# Substitutions in an antibody Fv against a Thioalkalivibrio regulator

The target is a helix-turn-helix transcriptional regulator from Thioalkalivibrio, possibly just one domain of it. The site spans helices, loops and a short strand, and mixes acidic, basic and nonpolar residues.

Target: MPDNVQDPVYLSERDIARRYGVHPKTPWYWLKSSDFPEPVRLGPRCTRWRLEDLQAWEARRAGGTE

Starting Fv: VH: EVQLQQSGAELVRAGSSVKMSCKASGYTFTDKSINWVKQRPGQGLEWIGYIRPRNGYIKYNEKFKGKTTLTVDKSSSTAYMQLRSLTSEDSAVYFCARLGNYSYLGESGYWGQGTTLTVSS VL: DISMTQGTSSLSARLGDRVTISCRASQDIKKLVNWYQQKPDGTVSLLIYYTSRLHSGVPSRFSGSGSGTDYSLTISTLEQEDIATYFCQQTFKYPPTFGGGTKLEIK

The predicted pose of the binder on its target:
Amino acid sequence: MPDNVQDPVYLSERDIARRYGVHPKTPWYWLKSSDFPEPVRLGPRCTRWRLEDLQAWEARRAGGTE
Amino acid sequence: EVQLQQSGAELVRAGSSVKMSCKASGYTFTDKSINWVKQRPGQGLEWIGYIRPRNGYIKYNEKFKGKTTLTVDKSSSTAYMQLRSLTSEDSAVYFCARLGNYSYLGESGYWGQGTTLTVSS
Amino acid sequence: DISMTQGTSSLSARLGDRVTISCRASQDIKKLVNWYQQKPDGTVSLLIYYTSRLHSGVPSRFSGSGSGTDYSLTISTLEQEDIATYFCQQTFKYPPTFGGGTKLEIK
Repeated sequence: MPDNVQDPVYLSERDIARRYGVHPKTPWYWLKSSDFPEPVRLGPRCTRWRLEDLQAWEARRAGGTE
Repeated sequence: EVQLQQSGAELVRAGSSVKMSCKASGYTFTDKSINWVKQRPGQGLEWIGYIRPRNGYIKYNEKFKGKTTLTVDKSSSTAYMQLRSLTSEDSAVYFCARLGNYSYLGESGYWGQGTTLTVSS
Repeated sequence: DISMTQGTSSLSARLGDRVTISCRASQDIKKLVNWYQQKPDGTVSLLIYYTSRLHSGVPSRFSGSGSGTDYSLTISTLEQEDIATYFCQQTFKYPPTFGGGTKLEIK
């Protein structure tokens, strides 16, 4: 089953902030300091995260990483 | 079209270091991580690590952390891998590979042709 | 580390045959499996990602399936250019790991 019934394909930093309860700048910090997924360039000034990439990242965290 | 052009074959003595290159073209270099992969002759593939040209973040396979150094030069769209304290176990083909269109860890969508390293005693 | 096992290291088949290459993970990898082809000249290319999604430019005779720990790559109608070694890879946990490879030859 999908984890999110309102499942947009691409998420902005604001959507990330809402999803994880963090500041909109936090995903950019995570890119510099962790394996947080790279965003996808949709246009010159339009960079978004794919939901599937975030779900894979979440699954790795939930899967009991040693 | 996306291309990764790797530097030529190396024959080096044990105990020395080598630095090989991976020049990217056909896309915005800072958008995608570059993976490095080792293949010993007739054997499987081992992931060495990746580097994000966007910000310099590096993730190493722990097996290679003391052996390897990953760097990038944004101005030339080139990734580098340095191997130190070479032994015969380092003789292999080394690939660079760009992350695919999606950010799945370890998904290598475009590969360089490989650099053959031979370490002599 | 998650180990990936390709139970068959070498496989011979005839042109036109349906070929299935298997890959088993040491734990559930949540469908985070990729498949790569290495041609005899050493060149490597991505075929399938996320279990079943075809990479751009890959012929439709290639398909992937599986869940949990068991995954497979299928070539529906084997062609001469499919002579290669095929590797599975999990990307569920760090470090991503590859199967040992299955060398496919045409009889």

All structures and binding outcomes here are computational estimates, and none has been measured. H: and L: mark the binder's heavy and light chains, each numbered sequentially, while target residues have no prefix. Each variant is built on and compared with the baseline, the best design so far.

## 1. H:Tyr50, L:Thr91 and L:Phe92

Changing H: tyrosine 50 to asparagine, L: threonine 91 to glutamine and L: phenylalanine 92 to histidine is predicted to diminish binding. L:Gln91 gains a backbone hydrogen bond to Arg60, but L:His92 only grazes Ala59 and Arg60, and position 50 loses its light touch on Ser34 and Asp35. Two heavy-chain tyrosines also shift their packing, so no single cause stands out.

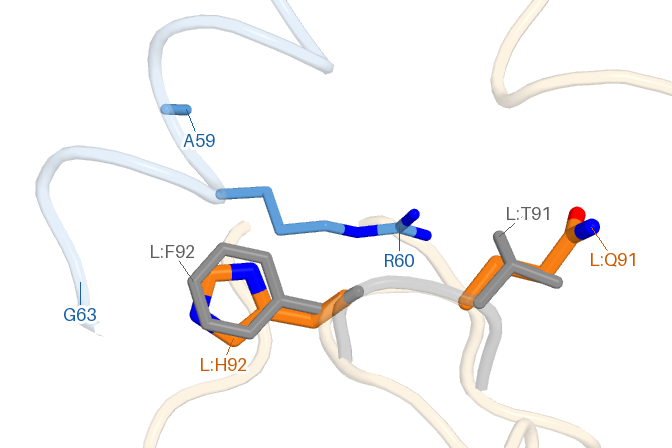
L: phenylalanine 92 to histidine and L: threonine 91 to glutamine near Ala59, Arg60 and Gly63, with old side chains gray, new ones orange and target residues blue. Dashes in these pictures mark polar contacts in a single prediction; the text follows the consensus of the predictions, so the two can differ.

## 2. H:Tyr57, H:Ser103 and H:Tyr104

With H: tyrosine 57 to isoleucine, H: serine 103 to proline and H: tyrosine 104 to arginine, the design ranks far lower. No reliable complex emerges. The tyrosines had covered Lys32 to Ser34 and the helix at Glu52, Asp53 and Ala56, while the serine hydrogen-bonded to the Glu38 backbone. Proline cannot donate that bond, though any of the three could be responsible.

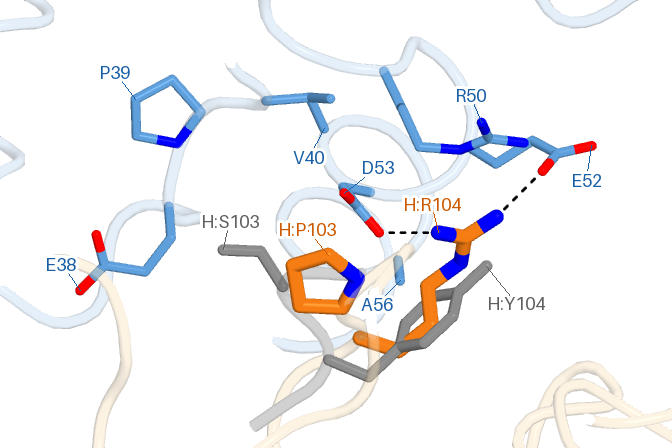
H: tyrosine 104 to arginine and H: serine 103 to proline near Glu38, Glu52 and Asp53.

## 3. H:Asn55 and H:Tyr102

Pairing H: asparagine 55 to isoleucine with H: tyrosine 102 to arginine is far inferior by the score. The binding mode becomes uncertain. Isoleucine's side chain cannot reproduce the asparagine's hydrogen bond to the Leu31 backbone, and arginine brings like charge to where the tyrosine rested on Arg50. Either could hurt.

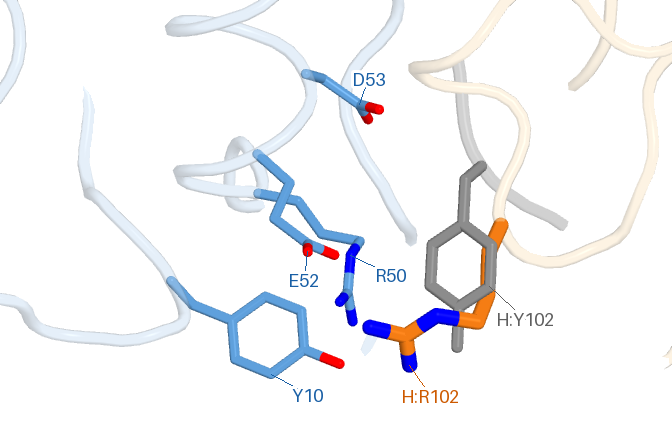
H: tyrosine 102 to arginine near Arg50, Glu52 and Asp53.

## 4. H:Arg54

On its own, H: arginine 54 to aspartate is predicted to diminish binding sharply. The arginine lay against Pro39 and formed a salt bridge with Glu38, whereas the variant has no dependable pose. A short acidic side chain probably gives up the packing and repels the glutamate.

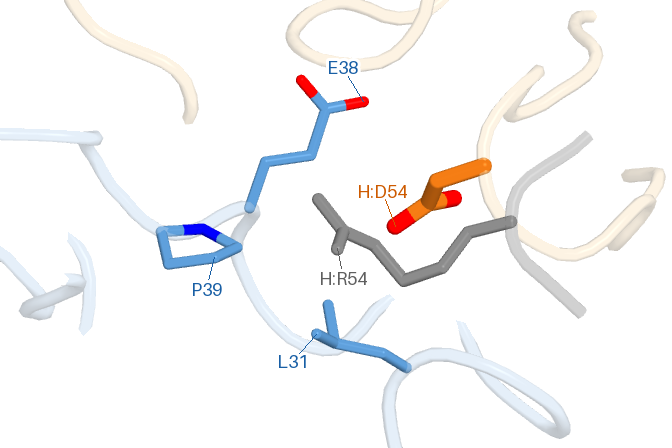
H: arginine 54 to aspartate near Glu38 and Pro39.

## 5. H:Tyr57

Substituting H: tyrosine 57 to aspartate ranks far lower. The ring had covered Lys32, Ser33 and Ser34, and the Fv can no longer be placed with confidence. Aspartate is likely too short to span this stretch and may be repelled by Asp35.

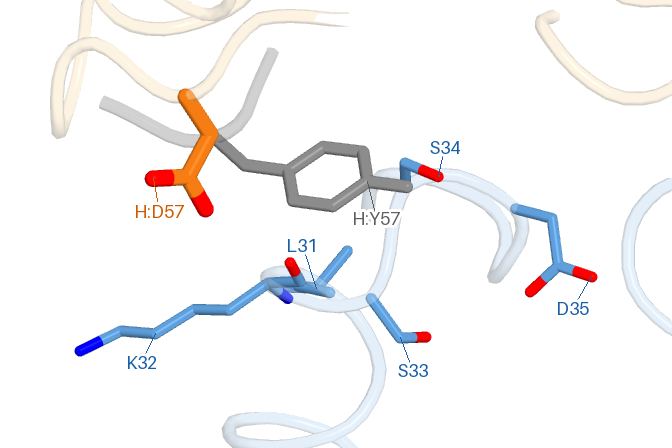
H: tyrosine 57 to aspartate near Lys32, Ser34 and Asp35.

## 6. H:Tyr50 and H:Tyr57

Together, H: tyrosine 50 to isoleucine and H: tyrosine 57 to glutamine are far inferior by the score. Again the docking is unresolved. Both rings faced the stretch from Lys32 to Asp35, H:Tyr50 only lightly, and smaller replacements may leave it poorly covered.

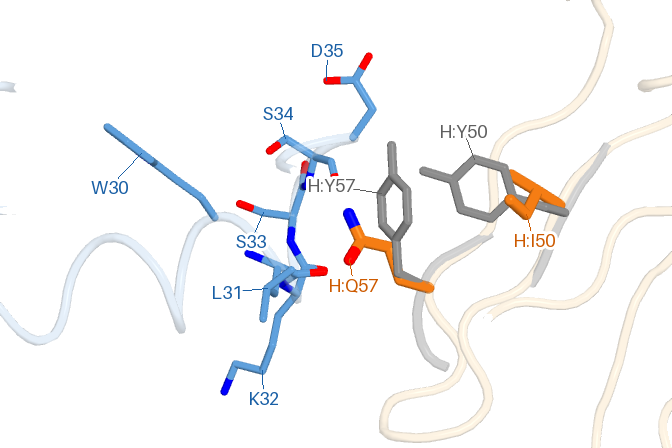
H: tyrosine 57 to glutamine and H: tyrosine 50 to isoleucine near Lys32, Ser34 and Asp35.

## 7. H:Ser33

Changing H: serine 33 to threonine leaves predicted binding about the same. Both residues just brush Glu38, so the extra methyl seems to add nothing. Serine stays.

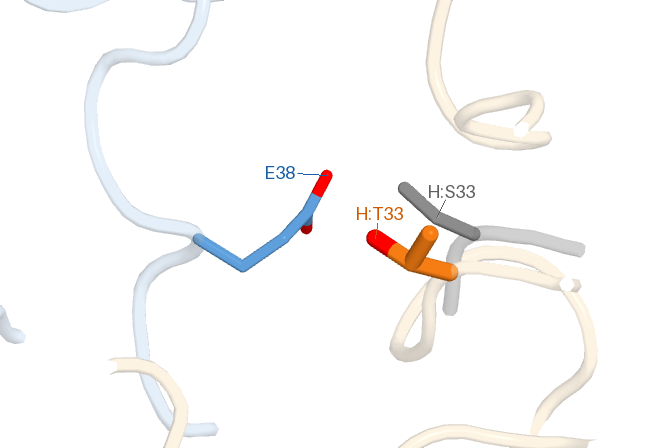
H: serine 33 to threonine near Glu38.

## 8. H:Asp31

The variant with H: aspartate 31 to valine ranks lower. Aspartate packed against Arg41 and paired with its charge, while valine merely skims Glu38. New packing between L:Tyr94 and Arg60 apparently cannot offset the lost salt bridge.

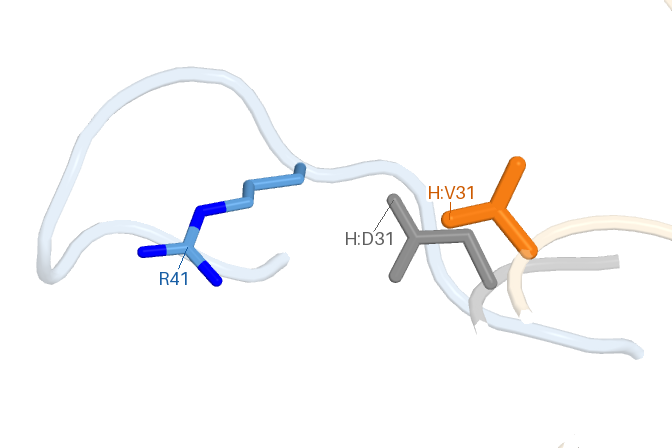
H: aspartate 31 to valine near Arg41.

## 9. H:Leu105 and H:Glu107

Combining H: leucine 105 to tyrosine with H: glutamate 107 to aspartate is predicted to boost binding. The leucine hardly reached Arg60, but the tyrosine lies against Pro8, Arg50 and Glu52 and hydrogen-bonds to Glu52. H:Asp107 forms a salt bridge with Arg50, where glutamate had no lasting contact. Either or both may outweigh H:Tyr102 leaving Arg50, and both enter the baseline.

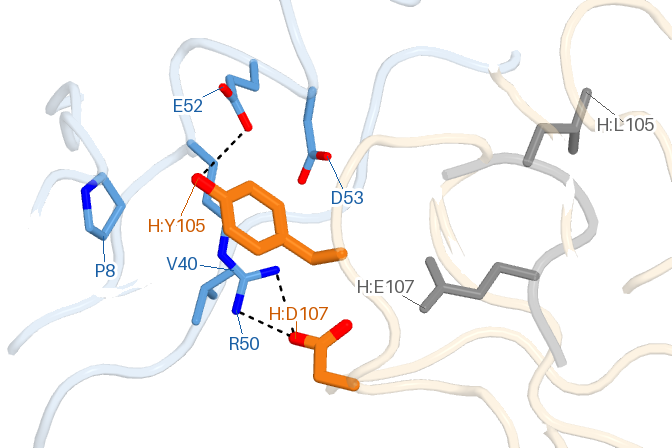
H: leucine 105 to tyrosine and H: glutamate 107 to aspartate near Pro8, Arg50 and Glu52.

## 10. H:Tyr104

With H: tyrosine 104 to methionine, the ranking is essentially unchanged. Methionine keeps the packing on Glu52 and loses that on Ala56, suggesting that the ring is dispensable. The baseline retains tyrosine.

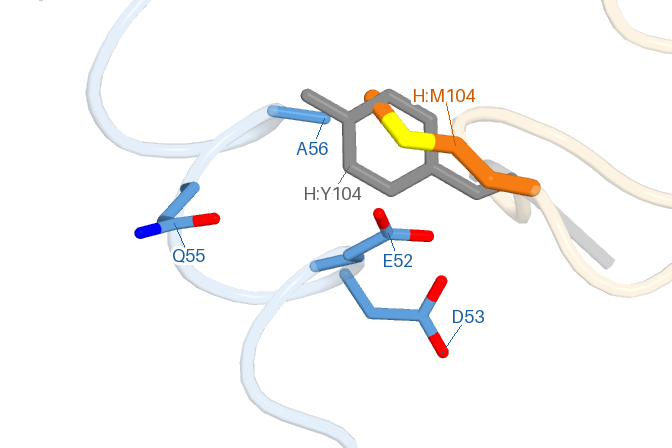
H: tyrosine 104 to methionine near Glu52 and Ala56.

## 11. H:Tyr57, H:Tyr104 and L:Tyr49

The set of H: tyrosine 57 to arginine, H: tyrosine 104 to methionine and L: tyrosine 49 to phenylalanine is superior by the score. Arginine still packs on Lys32 and Ser34, and adds hydrogen bonds to the backbone of Lys32, Ser33 and Ser34, plus a salt bridge with Asp35. Nearby, H:Tyr50 gains a hydrogen bond to Asp35, although H:Arg54 loses its bridge to Glu38.

H:Met104 packs on Glu52 and Ala56 and adds a backbone hydrogen bond to Asp53. Framework position 49 has no steady target contact either way. Since methionine alone was neutral, arginine is the likeliest contributor, though it is not tested separately. All three carry forward.

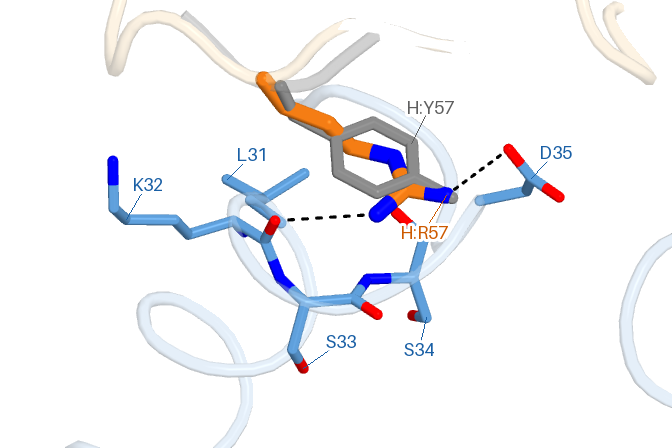
H: tyrosine 57 to arginine near Lys32, Ser33, Ser34 and Asp35.

## 12. L:Leu32

Changing L: leucine 32 to phenylalanine ranks higher. Leucine scarcely met Ala56, whereas the ring lies across Ala56, Ala59 and Arg60. Small alanines plausibly leave room on this helix for a broad nonpolar side chain. H:Tyr105 loses its hydrogen bond to Glu52, while H:Ser103 gains one to Arg50. The phenylalanine joins the baseline.

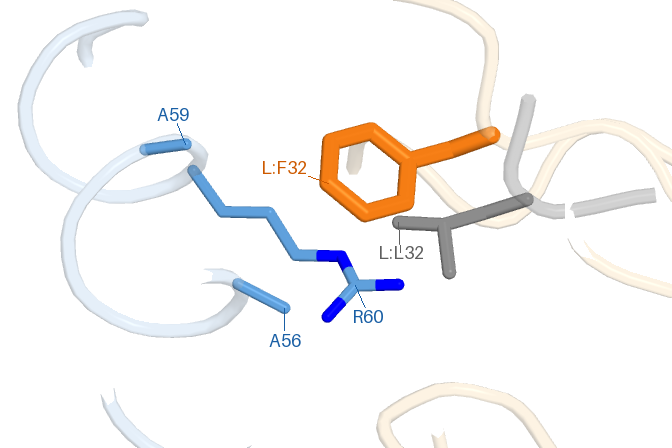
L: leucine 32 to phenylalanine near Ala56, Ala59 and Arg60.

## 13. L:Arg53

Substituting L: arginine 53 to glycine is predicted to diminish binding. Without a side chain, the position loses its packing on Val5 and its salt bridge with Glu52. H:Arg52 also loses its bridge to Glu38, so the cost may be partly indirect.

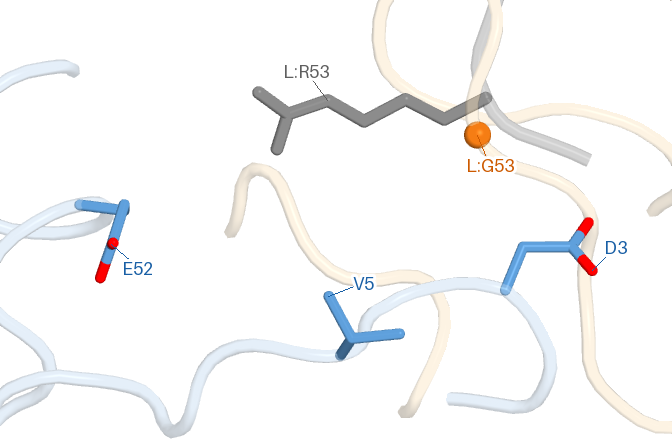
L: arginine 53 to glycine near Val5 and Glu52.

## 14. H:Arg52 and H:Arg54

A variant carrying H: arginine 52 to leucine and H: arginine 54 to glutamate ranks far lower. H:Arg52 had hydrogen-bonded to the backbone of Leu31, Ser34 and Phe36 and paired with Glu38, while H:Arg54 rested on Pro39. Neither replacement holds a contact, the Fv shifts, and H:Asp31 parts from Arg41. Losing the hydrogen bonds probably matters, but an acid at position 54 was already costly alone.

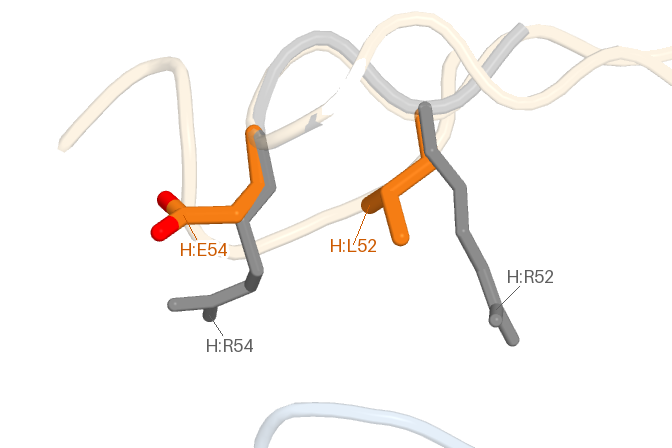
H: arginine 52 to leucine and H: arginine 54 to glutamate, with no target residue close enough to draw.

## 15. H:Asp31, H:Arg57 and H:Met104

Taken together, H: aspartate 31 to glutamate, H: arginine 57 to phenylalanine and H: methionine 104 to tyrosine are far inferior by the score. Glutamate keeps the salt bridge with Arg41 but not the packing, and tyrosine matches methionine's contacts. Phenylalanine covers Lys32 to Ser34 without arginine's hydrogen bonds or charge, and H:Tyr50 and H:Lys59 also let go of Asp35. That lost polar network is the most plausible cause.

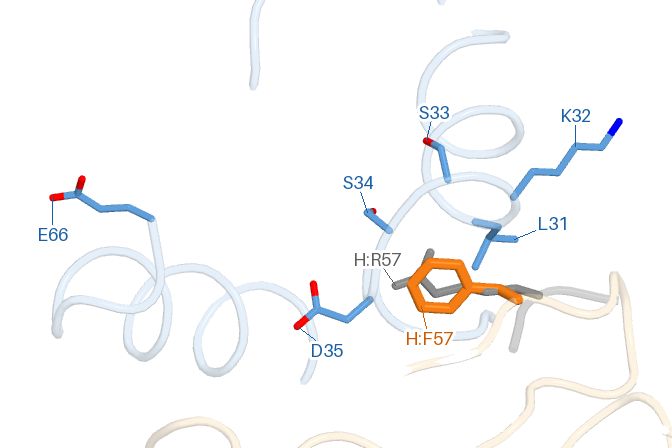
H: arginine 57 to phenylalanine near Lys32, Ser33, Ser34 and Asp35.

## 16. H:Ser103, H:Tyr105 and H:Asp107

Changing H: serine 103 to tyrosine, H: tyrosine 105 to threonine and H: aspartate 107 to alanine ranks lower. H:Tyr103 trades serine's hydrogen bond to Arg50 for packing on Pro37 and Asp53 and bonds to Asp35 and Asp53. However, threonine gives up the broad contact with Val5, Pro8, Arg50, Glu52 and Asp53, and alanine cannot pair with Arg50. These losses seem to dominate.

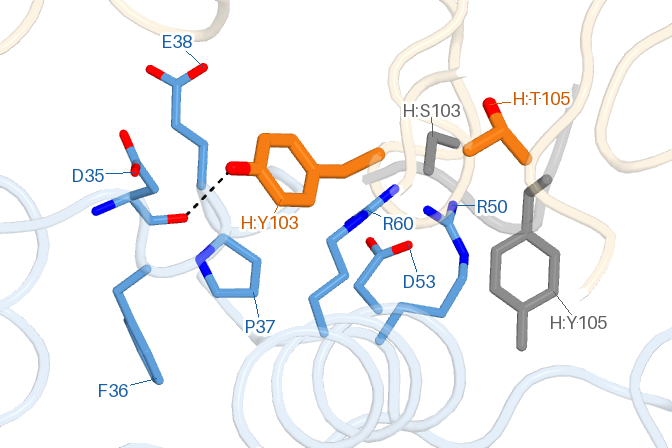
H: serine 103 to tyrosine and H: tyrosine 105 to threonine near Pro37, Arg50 and Asp53.

## What this target wants

Variant 12 is the overall best, ranking far higher than the start with a confidently predicted interface. It carries H:Arg57, H:Met104, H:Tyr105, H:Asp107, L:Phe32 and L:Phe49.

Final Fv: VH: EVQLQQSGAELVRAGSSVKMSCKASGYTFTDKSINWVKQRPGQGLEWIGYIRPRNGRIKYNEKFKGKTTLTVDKSSSTAYMQLRSLTSEDSAVYFCARLGNYSMYGDSGYWGQGTTLTVSS VL: DISMTQGTSSLSARLGDRVTISCRASQDIKKFVNWYQQKPDGTVSLLIFYTSRLHSGVPSRFSGSGSGTDYSLTISTLEQEDIATYFCQQTFKYPPTFGGGTKLEIK

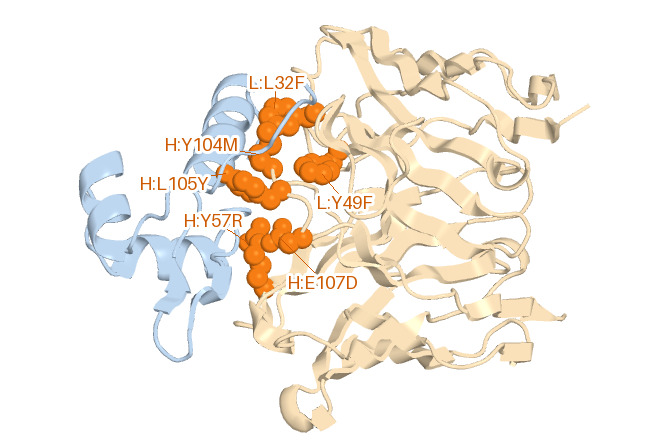
The final complex, with the target pale blue, the binder pale orange and side chains that differ from the start as orange spheres.

The predictions favor long, basic hydrogen-bond donors along Leu31 to Pro39: H:Arg52 and H:Arg57 engage the backbone and pair with Glu38 and Asp35, flanked by H:Tyr50, H:Arg54, H:Asn55 and H:Lys59. Elsewhere they favor opposite charges, with H:Asp31 at Arg41, H:Asp107 at Arg50 and L:Arg53 at Glu52.

Aromatic rings appear to suit H:105, between Pro8 and Glu52, and L:32, over Ala56, Ala59 and Arg60. H:104 accepts tyrosine or methionine. The predictions argue against acids at H:54 or H:57, smaller side chains at H:57, and removing the charge at H:31 or L:53.